# An Acidic Turn on an Acyl Carrier Protein and the Nanobody Loops That Face It

The target was an acyl carrier protein from Pseudomonadota, a small helical protein of the family that carries growing acyl chains on a flexible arm attached to a serine.

Target sequence: MSDTPIRDTVLRALGEAVPDADVGHLDPDRRLRDQLDYFDSIDFLNFVEGLHKAFNLDIPERDYPQLATLAGCIDYLQTRLAAR

The site lay where loops met helices. Its loop residues included Arg31, Asp37, Tyr38 and Asp40, and its helical residues included Arg33, Asp34, Ser41, Ile42 and Asp43. It was therefore largely acidic, with one exposed aromatic ring, a small greasy spot at Ile42 and a basic patch at Arg31 and Arg33.

The binder was a nanobody, a single antibody domain that reaches its target mainly through three loops, CDR1, CDR2 and CDR3. Its residues are numbered sequentially along the chain shown, not by an antibody scheme.

Starting nanobody sequence: QVQLQESGGGLEQAGDSLRLSCAASGLTEDVLLSGWFRQAPGKEREFVAYIKSRNGRKYYTNSVKGRFTISRDNAKNTVYLQMNSLKPEDTAVYYCAREVQYRVGGLVESEFYWGQGTQVTVSS

Predicted starting complex, target first:
């Protein structure tokens, strides 16, 4: 299963939520908040809204812990998109 | 420990102005955002305005754009909400909030701190 289009879309949504972030050098297994300076709760909510719009996919709050890393975001979205 | 204290609430007439203040004490960690929320009777608490620490940009809920201005005085650890052209629908308890980050080992965590609230009542 290819994750490149999903990964690129996730990075675009993240870059829109934190426009001054360097999203090209993220470690996919580290938490986003540990790699992004001053990543606040509103940035995260804007990121999730960006994913919701990009994938036309409701992301409930109970699932937010699965979005803590880039790899987690990709895996979550792969699973959710495959199930629909 | 972080403590936030709002002040400046009161009873106003529609069209009047009011300035809220929120002084912080015990703030020794990095602040991610500083803001104001409000809760009207029978409604959920809603965001009003906030300032992001990273870039200093200010954000407002649509119903207050052009009327309310958030600002801060870092020397006093104080955040302000200037409320102009008040409307009866602005009636609420106003809470200031700070999201503060801190480090536990090599990990970054955050926590929201809230004031106790100040009542703003706007009569028509």
């Amino acid at each position: 299963m290819s994750d490149t289009p999903i990964r690129d879309t996730v990075l675009r949504a993240l870059g829109e939520a934190v426009p001054d972030a360097d999203v090209g050098h993220l470690d996919p297994d580290r938490r986003l908040r540990d790699q992004l300076d001053y990543f606040d709760s509103i940035d995260f909510l804007n990121f999730v809204e960006g994913l919701h719009k990009a994938f036309n996919l409701d992301i409930p709050e109970r699932d937010y812990p699965q979005l803590a890393t880039l790899a987690g975001c990709i895996d979550y979205l792969q699973t959710r998109l495959a199930a629909r | 420990q972080v403590q936030l204290q709002e002040s400046g609430g009161g009873l106003e007439q529609a069209g009047d102005s009011l300035r809220l203040s929120c002084a912080a004490s015990g703030l020794t960690e990095d602040v991610l955002l500083s803001g104001w929320f409000r809760q009207a009777p029978g409604k959920e608490r809603e965001f009003v305005a906030y300032i992001k620490s990273r870039n200093g940009r200010k954000y407002y809920t649509n119903s207050v754009k052009g009327r309310f201005t958030i600002s801060r005085d870092n020397a006093k650890n104080t955040v302000y909400l200037q409320m102009n052209s008040l409307k009866p629908e602005d009636t609420a308890v106003y809470y200031c909030a700070r999201e503060v980050q801190y480090r536990v080992g090599g990990l970054v965590e955050s926590e929201f701190y809230w004031g106790q609230g100040t009542q703003v009542t706007v009569s028509s």

In the starting model, the binder's Leu32 and Leu33 in CDR1 lay against Tyr38, Asp40 and Ile42. In CDR2, Tyr50 covered Ile42, Lys52 formed salt bridges with Asp40 and Asp43, and Arg54 reached Asp37 and Tyr38. In CDR3, Glu99 bonded to Ser41 despite sitting near the like-charged Asp40, while Glu109 paired with Arg31 and Arg33.

Every structure and every outcome here was computed; none of these proteins was made or tested, so all effects on binding are predictions. Each round altered the parent sequence, meaning the best design so far, and a mutation was carried forward only if the altered design took the parent's place.

## 1. Arginine in place of Asp30

Asp30 sat in the binder's CDR1 and made no steady contact with the target. The mutation reversed its charge, from negative to positive.

The variant far outperformed the starting design in silico and became the new parent sequence. Arg30 formed a salt bridge with the target's Asp37 and lay against Tyr38. The likely reason is charge: an acidic side chain had faced an acidic surface, and a basic one could pair with it.

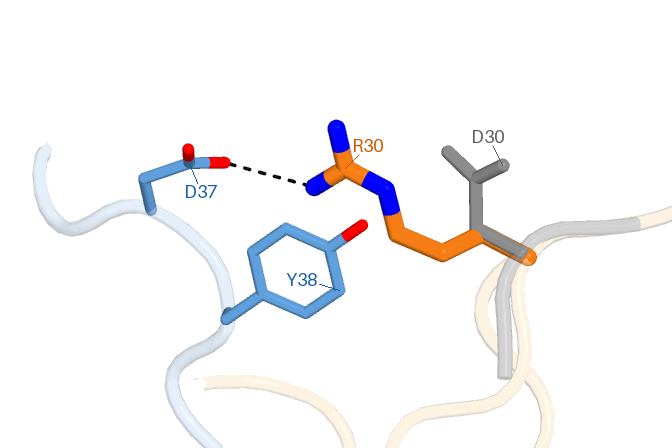
Arginine in place of Asp30, with the old side chain in gray, the new one in orange, and the target's Asp37 and Tyr38 in blue. Each close-up shows one of several predicted models, with close polar atoms joined by dashes; the description keeps to bonds found in a majority of the models.

## 2. Alanine in place of Leu32, phenylalanine in place of Leu33

These neighbors in CDR1 were both greasy contact residues. Leu32 rested on the target's Tyr38 and Asp40, and Leu33 on Asp40 and Ile42. One mutation shortened a side chain while the other enlarged its neighbor.

The double mutant came out far behind in the prediction, and the parent sequence stayed. Ala32 kept Asp40 but lost Tyr38, while Phe33 held the same two neighbors as before. Arg30 also lost both its contacts, and the binder's Gln101 gained a hydrogen bond to the backbone of Phe39. The smaller alanine probably left Tyr38 less well covered, but the two mutations came together and their shares cannot be separated.

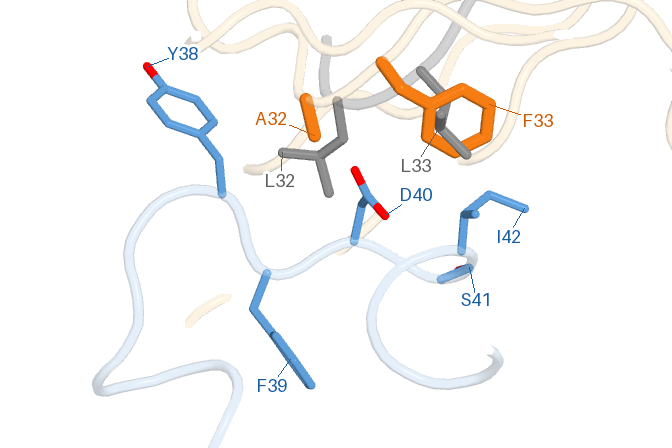
Alanine in place of Leu32 and phenylalanine in place of Leu33, near the target's Tyr38, Phe39, Asp40, Ser41 and Ile42.

## 3. Glutamate in place of Arg30

Arg30, acquired in the first round, held a salt bridge with the target's Asp37 and lay against Tyr38. Glutamate put a negative charge back at this CDR1 position, on a longer side chain than the original aspartate.

It was a far poorer predicted binder, so Arg30 was kept. Glu30 was not idle in the model: it hydrogen-bonded to Tyr38 and lay against its ring. But the salt bridge with Asp37 was gone, and Arg54 in CDR2 lost its own with Asp43. Repulsion between the new acid and the acidic surface probably outweighed the bond to Tyr38.

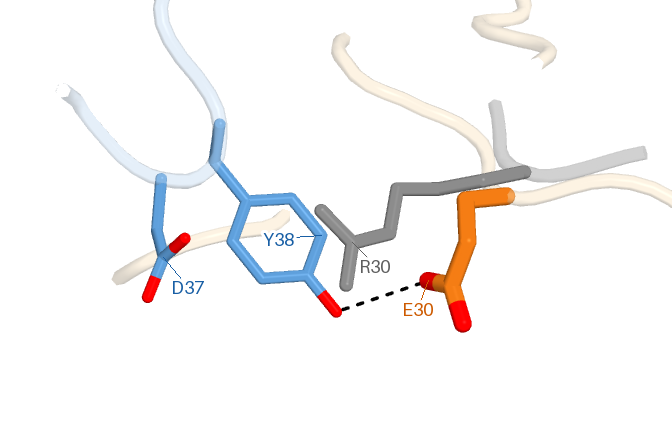
Glutamate in place of Arg30, near the target's Asp37 and Tyr38.

## 4. Asparagine in place of Leu33

Leu33 lay against the target's Asp40 and Ile42. Asparagine is of similar size but polar, so the mutation tested whether this CDR1 position had to be greasy.

The prediction put the variant level with its parent, and the parent sequence was retained. Asn33 formed a hydrogen bond with Asp40 but no longer covered Ile42. Elsewhere, Ser53 lost its contact with Tyr38 and Arg54 its salt bridge with Asp43. A plausible reading is that the new polar contact roughly paid for the lost greasy one.

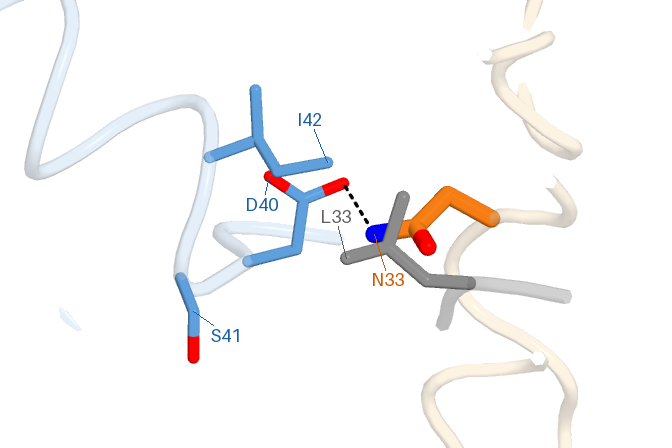
Asparagine in place of Leu33, near the target's Asp40, Ser41 and Ile42.

## 5. Isoleucine in place of Arg30

The mutation removed the charge from position 30 but left a bulky side chain. Arg30 had been using both features, its charge toward the target's Asp37 and its length against Tyr38.

The variant came out behind in the prediction, by a plain margin rather than a large one, and arginine stayed. Ile30 still rested on Tyr38, but it had no charge to offer Asp37. The missing salt bridge is the likely cause of the predicted loss.

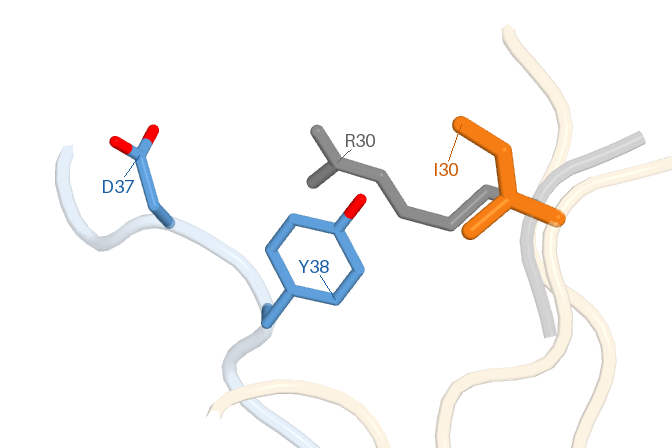
Isoleucine in place of Arg30, near the target's Asp37 and Tyr38.

## 6. Histidine in place of Gly106

Gly106 sat in CDR3 at the fringe of the interface, only grazing the target's Asp34. Histidine gave this bare position a sizeable, polar ring.

In silico the two designs were about equal, and the parent sequence remained in place. His106 merely grazed Asp34, just as the glycine had. With so little contact before or after, a neutral result is unsurprising.

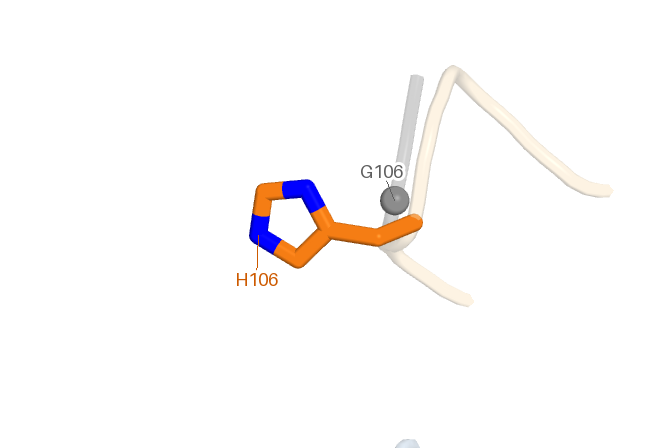
Histidine in place of Gly106, with no target residue close enough to be drawn.

## 7. Histidine in place of Glu99, arginine in place of Leu107

Both positions belonged to CDR3. Glu99 hydrogen-bonded to the target's Ser41, through both its side chain and its backbone, and lay against Asp40 and Ser41 in spite of the like charge on Asp40. Leu107 made only light contact with Arg31 and Asp34.

The pair was a far poorer predicted binder, and neither mutation was kept. The model did not place the variant reliably, so its new contacts cannot be read. Replacing the glutamate may have cost the bonds to Ser41, while a second positive charge near Arg31 may have been unwelcome. The round does not show which mattered more.

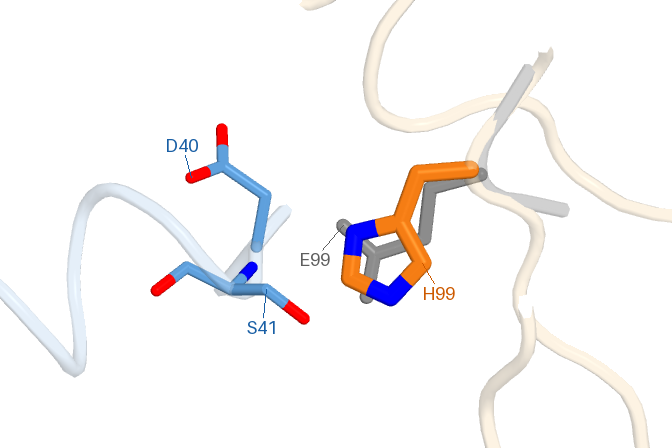
Histidine in place of Glu99, laid onto the earlier design's pose, near the target's Asp40 and Ser41.

## 8. Isoleucine in place of Arg30, lysine in place of Leu33

Arg30 held Asp37 and Tyr38 on the target, and Leu33 lay against Asp40 and Ile42. Here the charge left position 30 and a new positive charge appeared three residues along the same loop.

The double mutant underperformed its parent in silico by a wide margin and was set aside. No trustworthy placement emerged for either new side chain. Isoleucine alone at position 30 had brought a smaller predicted loss, which suggests that lysine added to the damage. Its charge may have suited poorly the greasy contact with Ile42, even with Asp40 close by.

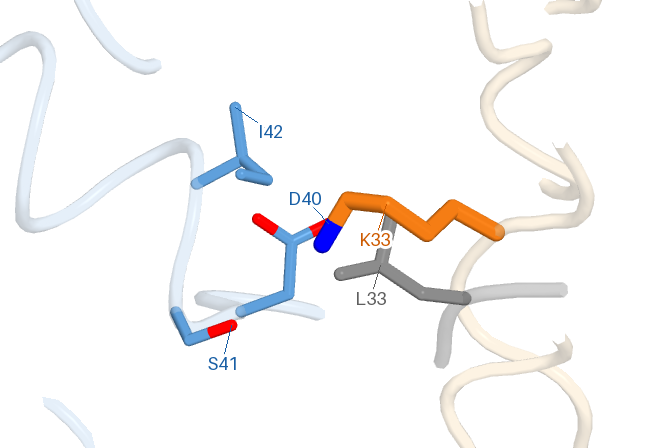
Lysine in place of Leu33, near the target's Asp40, Ser41 and Ile42.

## 9. Arginine in place of Val31, valine in place of Leu33

Val31, in CDR1, only skimmed the target's Tyr38. Leu33 made the fuller contact, against Asp40 and Ile42. The first mutation brought in a long, charged side chain, and the second trimmed a greasy one slightly.

This pair fell far behind in the prediction, and the parent sequence stood. The variant's pose was too uncertain to interpret. Because the mutations were made together and the contacts are unknown, the cause remains open.

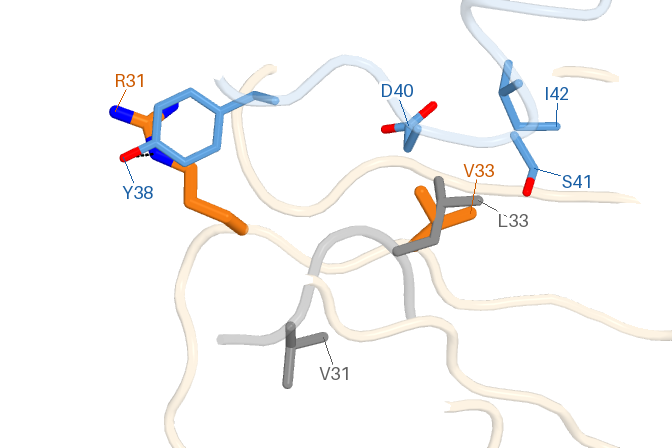
Arginine in place of Val31 and valine in place of Leu33, near the target's Tyr38, Asp40, Ser41 and Ile42.

## 10. Tryptophan in place of Tyr50

Tyr50 in CDR2 lay against the target's Ile42. Tryptophan offered a larger aromatic surface at the same place.

The prediction showed no clear change, so tyrosine stayed. Trp50 also covered Ile42, and the binder's Tyr59 joined it there, while Ser53 lost its contact with Tyr38. Either aromatic ring seems able to cover this small greasy spot, with the extra size bringing no evident benefit.

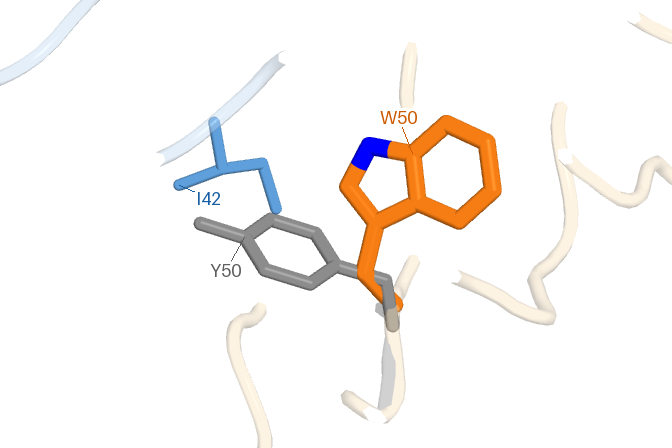
Tryptophan in place of Tyr50, near the target's Ile42.

## 11. Isoleucine in place of Leu33

Leu33 still rested on the target's Asp40 and Ile42. Isoleucine has the same number of atoms and the same greasy character, differing only in where its side chain branches.

The variant outperformed its parent in silico, a plain gain, and Ile33 was carried forward into the new parent sequence. It touched the same two target residues as leucine had. The contacts therefore do not explain the improvement; a subtle difference in fit is possible, but unproven.

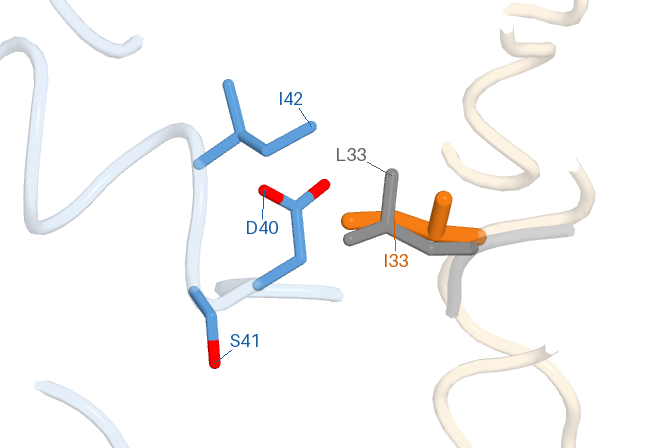
Isoleucine in place of Leu33, near the target's Asp40, Ser41 and Ile42.

## 12. Glycine in place of Arg30

Arg30 continued to bridge to the target's Asp37 and rest on Tyr38. Glycine took away the whole side chain, charge and bulk together.

The result was a large predicted loss, and arginine was retained. Gly30 made no steady contact with the target. Isoleucine, which kept its hold on Tyr38, had fared less badly against its own parent, so both the charge and the bulk of arginine probably counted.

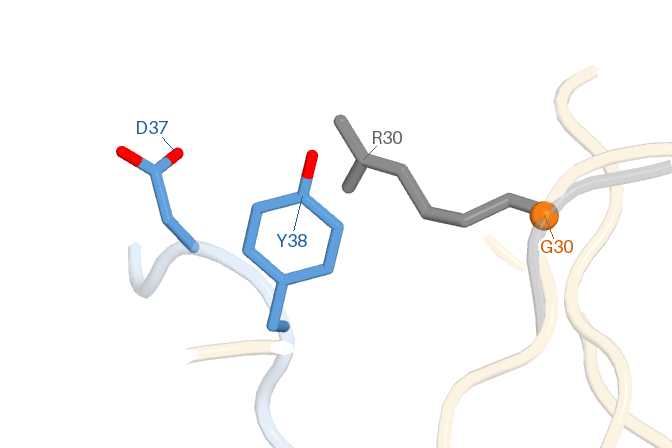
Glycine in place of Arg30, near the target's Asp37 and Tyr38.

## 13. Tyrosine in place of Arg54, isoleucine in place of Leu107

Arg54 in CDR2 formed salt bridges with the target's Asp20 and Asp43 and lay against Val18 and Tyr38. Leu107 in CDR3 lightly touched Arg31 and Asp34.

The double mutant was a poorer predicted binder, though not drastically so, and the parent sequence was kept. Tyr54 hydrogen-bonded to Asp20 and lay against Asp20 and Tyr38, but both salt bridges were lost. Ile107 touched its neighbors as lightly as leucine had. The loss of positive charge at position 54 is the likelier cause, though the round did not test it alone.

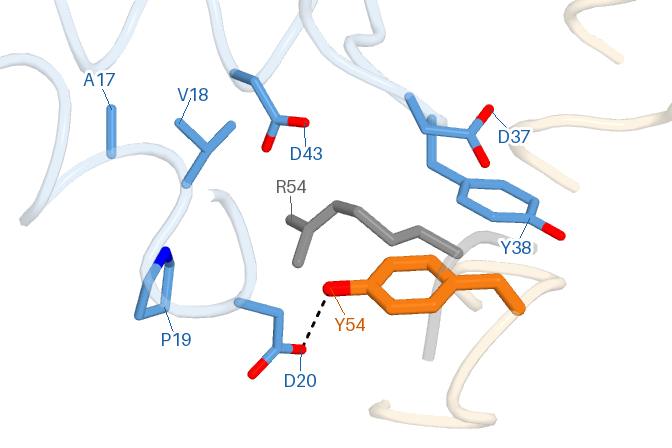
Tyrosine in place of Arg54, near the target's Ala17, Val18, Pro19, Asp20, Asp37, Tyr38 and Asp43.

## 14. Lysine in place of Leu32, tyrosine in place of Ser110

Leu32 in CDR1 lay against the target's Tyr38 and Asp40. Ser110 in CDR3 only skimmed Ser41. One mutation exchanged a greasy side chain for a charged one, and the other put a large ring where a small residue had been.

The pair came out far behind in the prediction, and neither mutation survived. The model gave no reliable placement for the new side chains. Tyrosine may have been too bulky beside Ser41, or lysine a poor stand-in for leucine; the round cannot tell these apart.

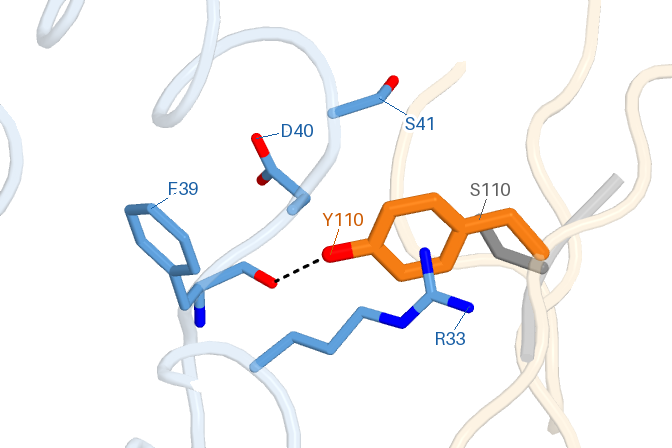
Tyrosine in place of Ser110, near the target's Arg33, Phe39, Asp40 and Ser41.

## 15. Leucine in place of Val108, tryptophan in place of Phe112

Both residues sat in CDR3. Val108 hydrogen-bonded through its backbone to the target's Arg31 and Asp34, and Phe112 lightly touched Ser41. Both mutations enlarged a greasy side chain, and tryptophan also brought a polar group within its ring system.

The double mutant was a better predicted binder, by a plain margin, and both mutations entered the new parent sequence. Leu108 kept the same backbone bonds, while Trp112 gained a hydrogen bond to Ser41. That bond may have contributed to the gain, but the two mutations were never separated.

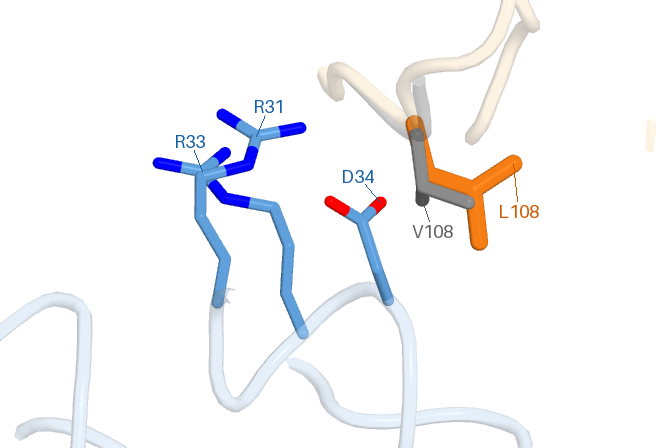
Leucine in place of Val108, near the target's Arg31, Arg33 and Asp34.

## 16. Tyrosine in place of Glu99, valine in place of Glu109

This round took both contacting acids out of CDR3. Glu99 bonded to the target's Ser41 and lay beside Asp40, while Glu109 formed salt bridges with Arg31 and Arg33.

The variant proved a far poorer predicted binder, and both glutamates stayed. Its pose could not be trusted, so the new contacts are unknown. Valine has no charge with which to pair with the two arginines, which probably hurt, but the share due to tyrosine at position 99 cannot be isolated.

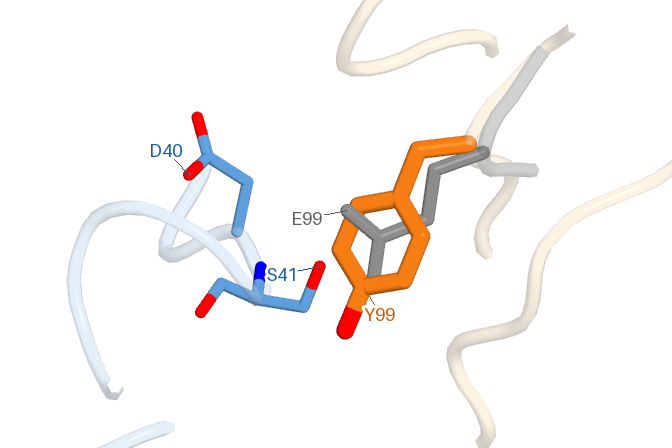
Tyrosine in place of Glu99, laid onto the earlier design's pose, near the target's Asp40 and Ser41.

## 17. Methionine in place of Gln101

Gln101 in CDR3 just reached the target's Phe39. Methionine is of similar length but greasy rather than polar.

The variant underperformed its parent in silico by a wide margin, and glutamine was kept. Met101 touched Phe39 as lightly as before, so the contacts do not account for so large a predicted loss.

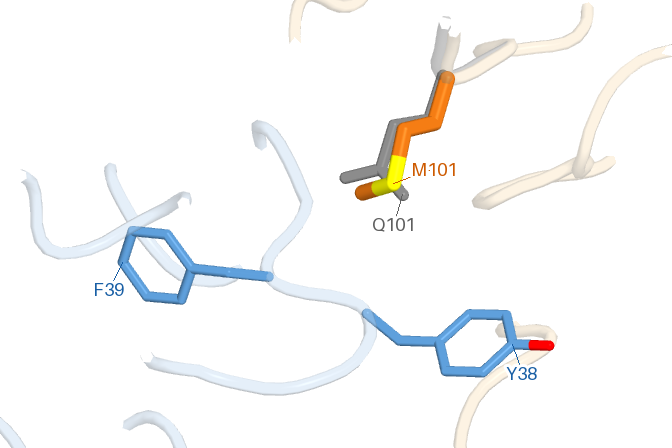
Methionine in place of Gln101, near the target's Tyr38 and Phe39.

## The resulting design

The best design overall was the parent sequence left by round 15. It carried Arg30, Ile33, Leu108 and Trp112, and it ranked far ahead of the starting nanobody in the prediction. Its modelled interface deserves only moderate confidence.

Final nanobody sequence: QVQLQESGGGLEQAGDSLRLSCAASGLTERVLISGWFRQAPGKEREFVAYIKSRNGRKYYTNSVKGRFTISRDNAKNTVYLQMNSLKPEDTAVYYCAREVQYRVGGLLESEWYWGQGTQVTVSS

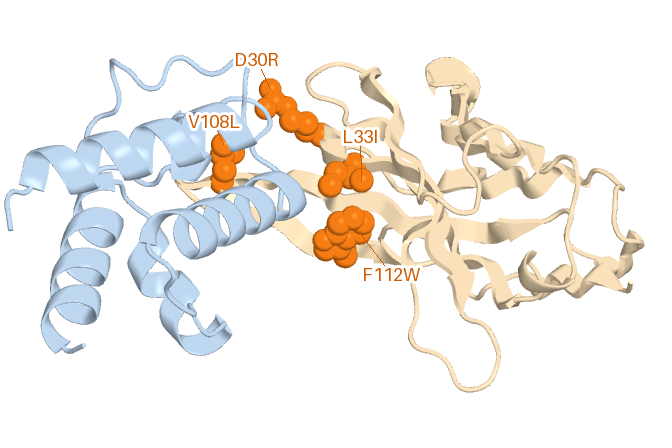
The whole final complex, with the target in pale blue, the binder in pale orange, and the side chains that differ from the start as orange spheres.

## What this target wants from a binder

The predictions favor a binder that meets the target's acids with positive charge. Position 30 gave the clearest lesson: arginine, beside Asp37 and Tyr38, was preferred to aspartate, glutamate, isoleucine and glycine. Arg54 and Lys52 appeared to play similar roles toward Asp20, Asp40 and Asp43, although Arg54 was altered only alongside another residue and Lys52 was never altered.

Around Tyr38 and Ile42, the predictions favor greasy or aromatic cover. Isoleucine was the best choice seen at position 33, where asparagine matched leucine and lysine appeared harmful. Leucine at position 32 was lost only in poorly ranked pairs, so its importance is likely but unproven. At position 50, tyrosine and tryptophan served about equally well.

In CDR3, the predictions favor keeping Glu109 opposite Arg31 and Arg33, and Glu99 at Ser41, though both were tested only in company. Leu108 and Trp112 were favored as a pair. Gln101 is best left alone, for reasons the contacts do not reveal.

What to avoid, on this evidence, is negative charge at position 30 facing the acidic turn. More tentatively, the same goes for giving up the glutamates that face Ser41 and the basic patch. Charge has to be matched locally: this target is acidic overall, but not everywhere.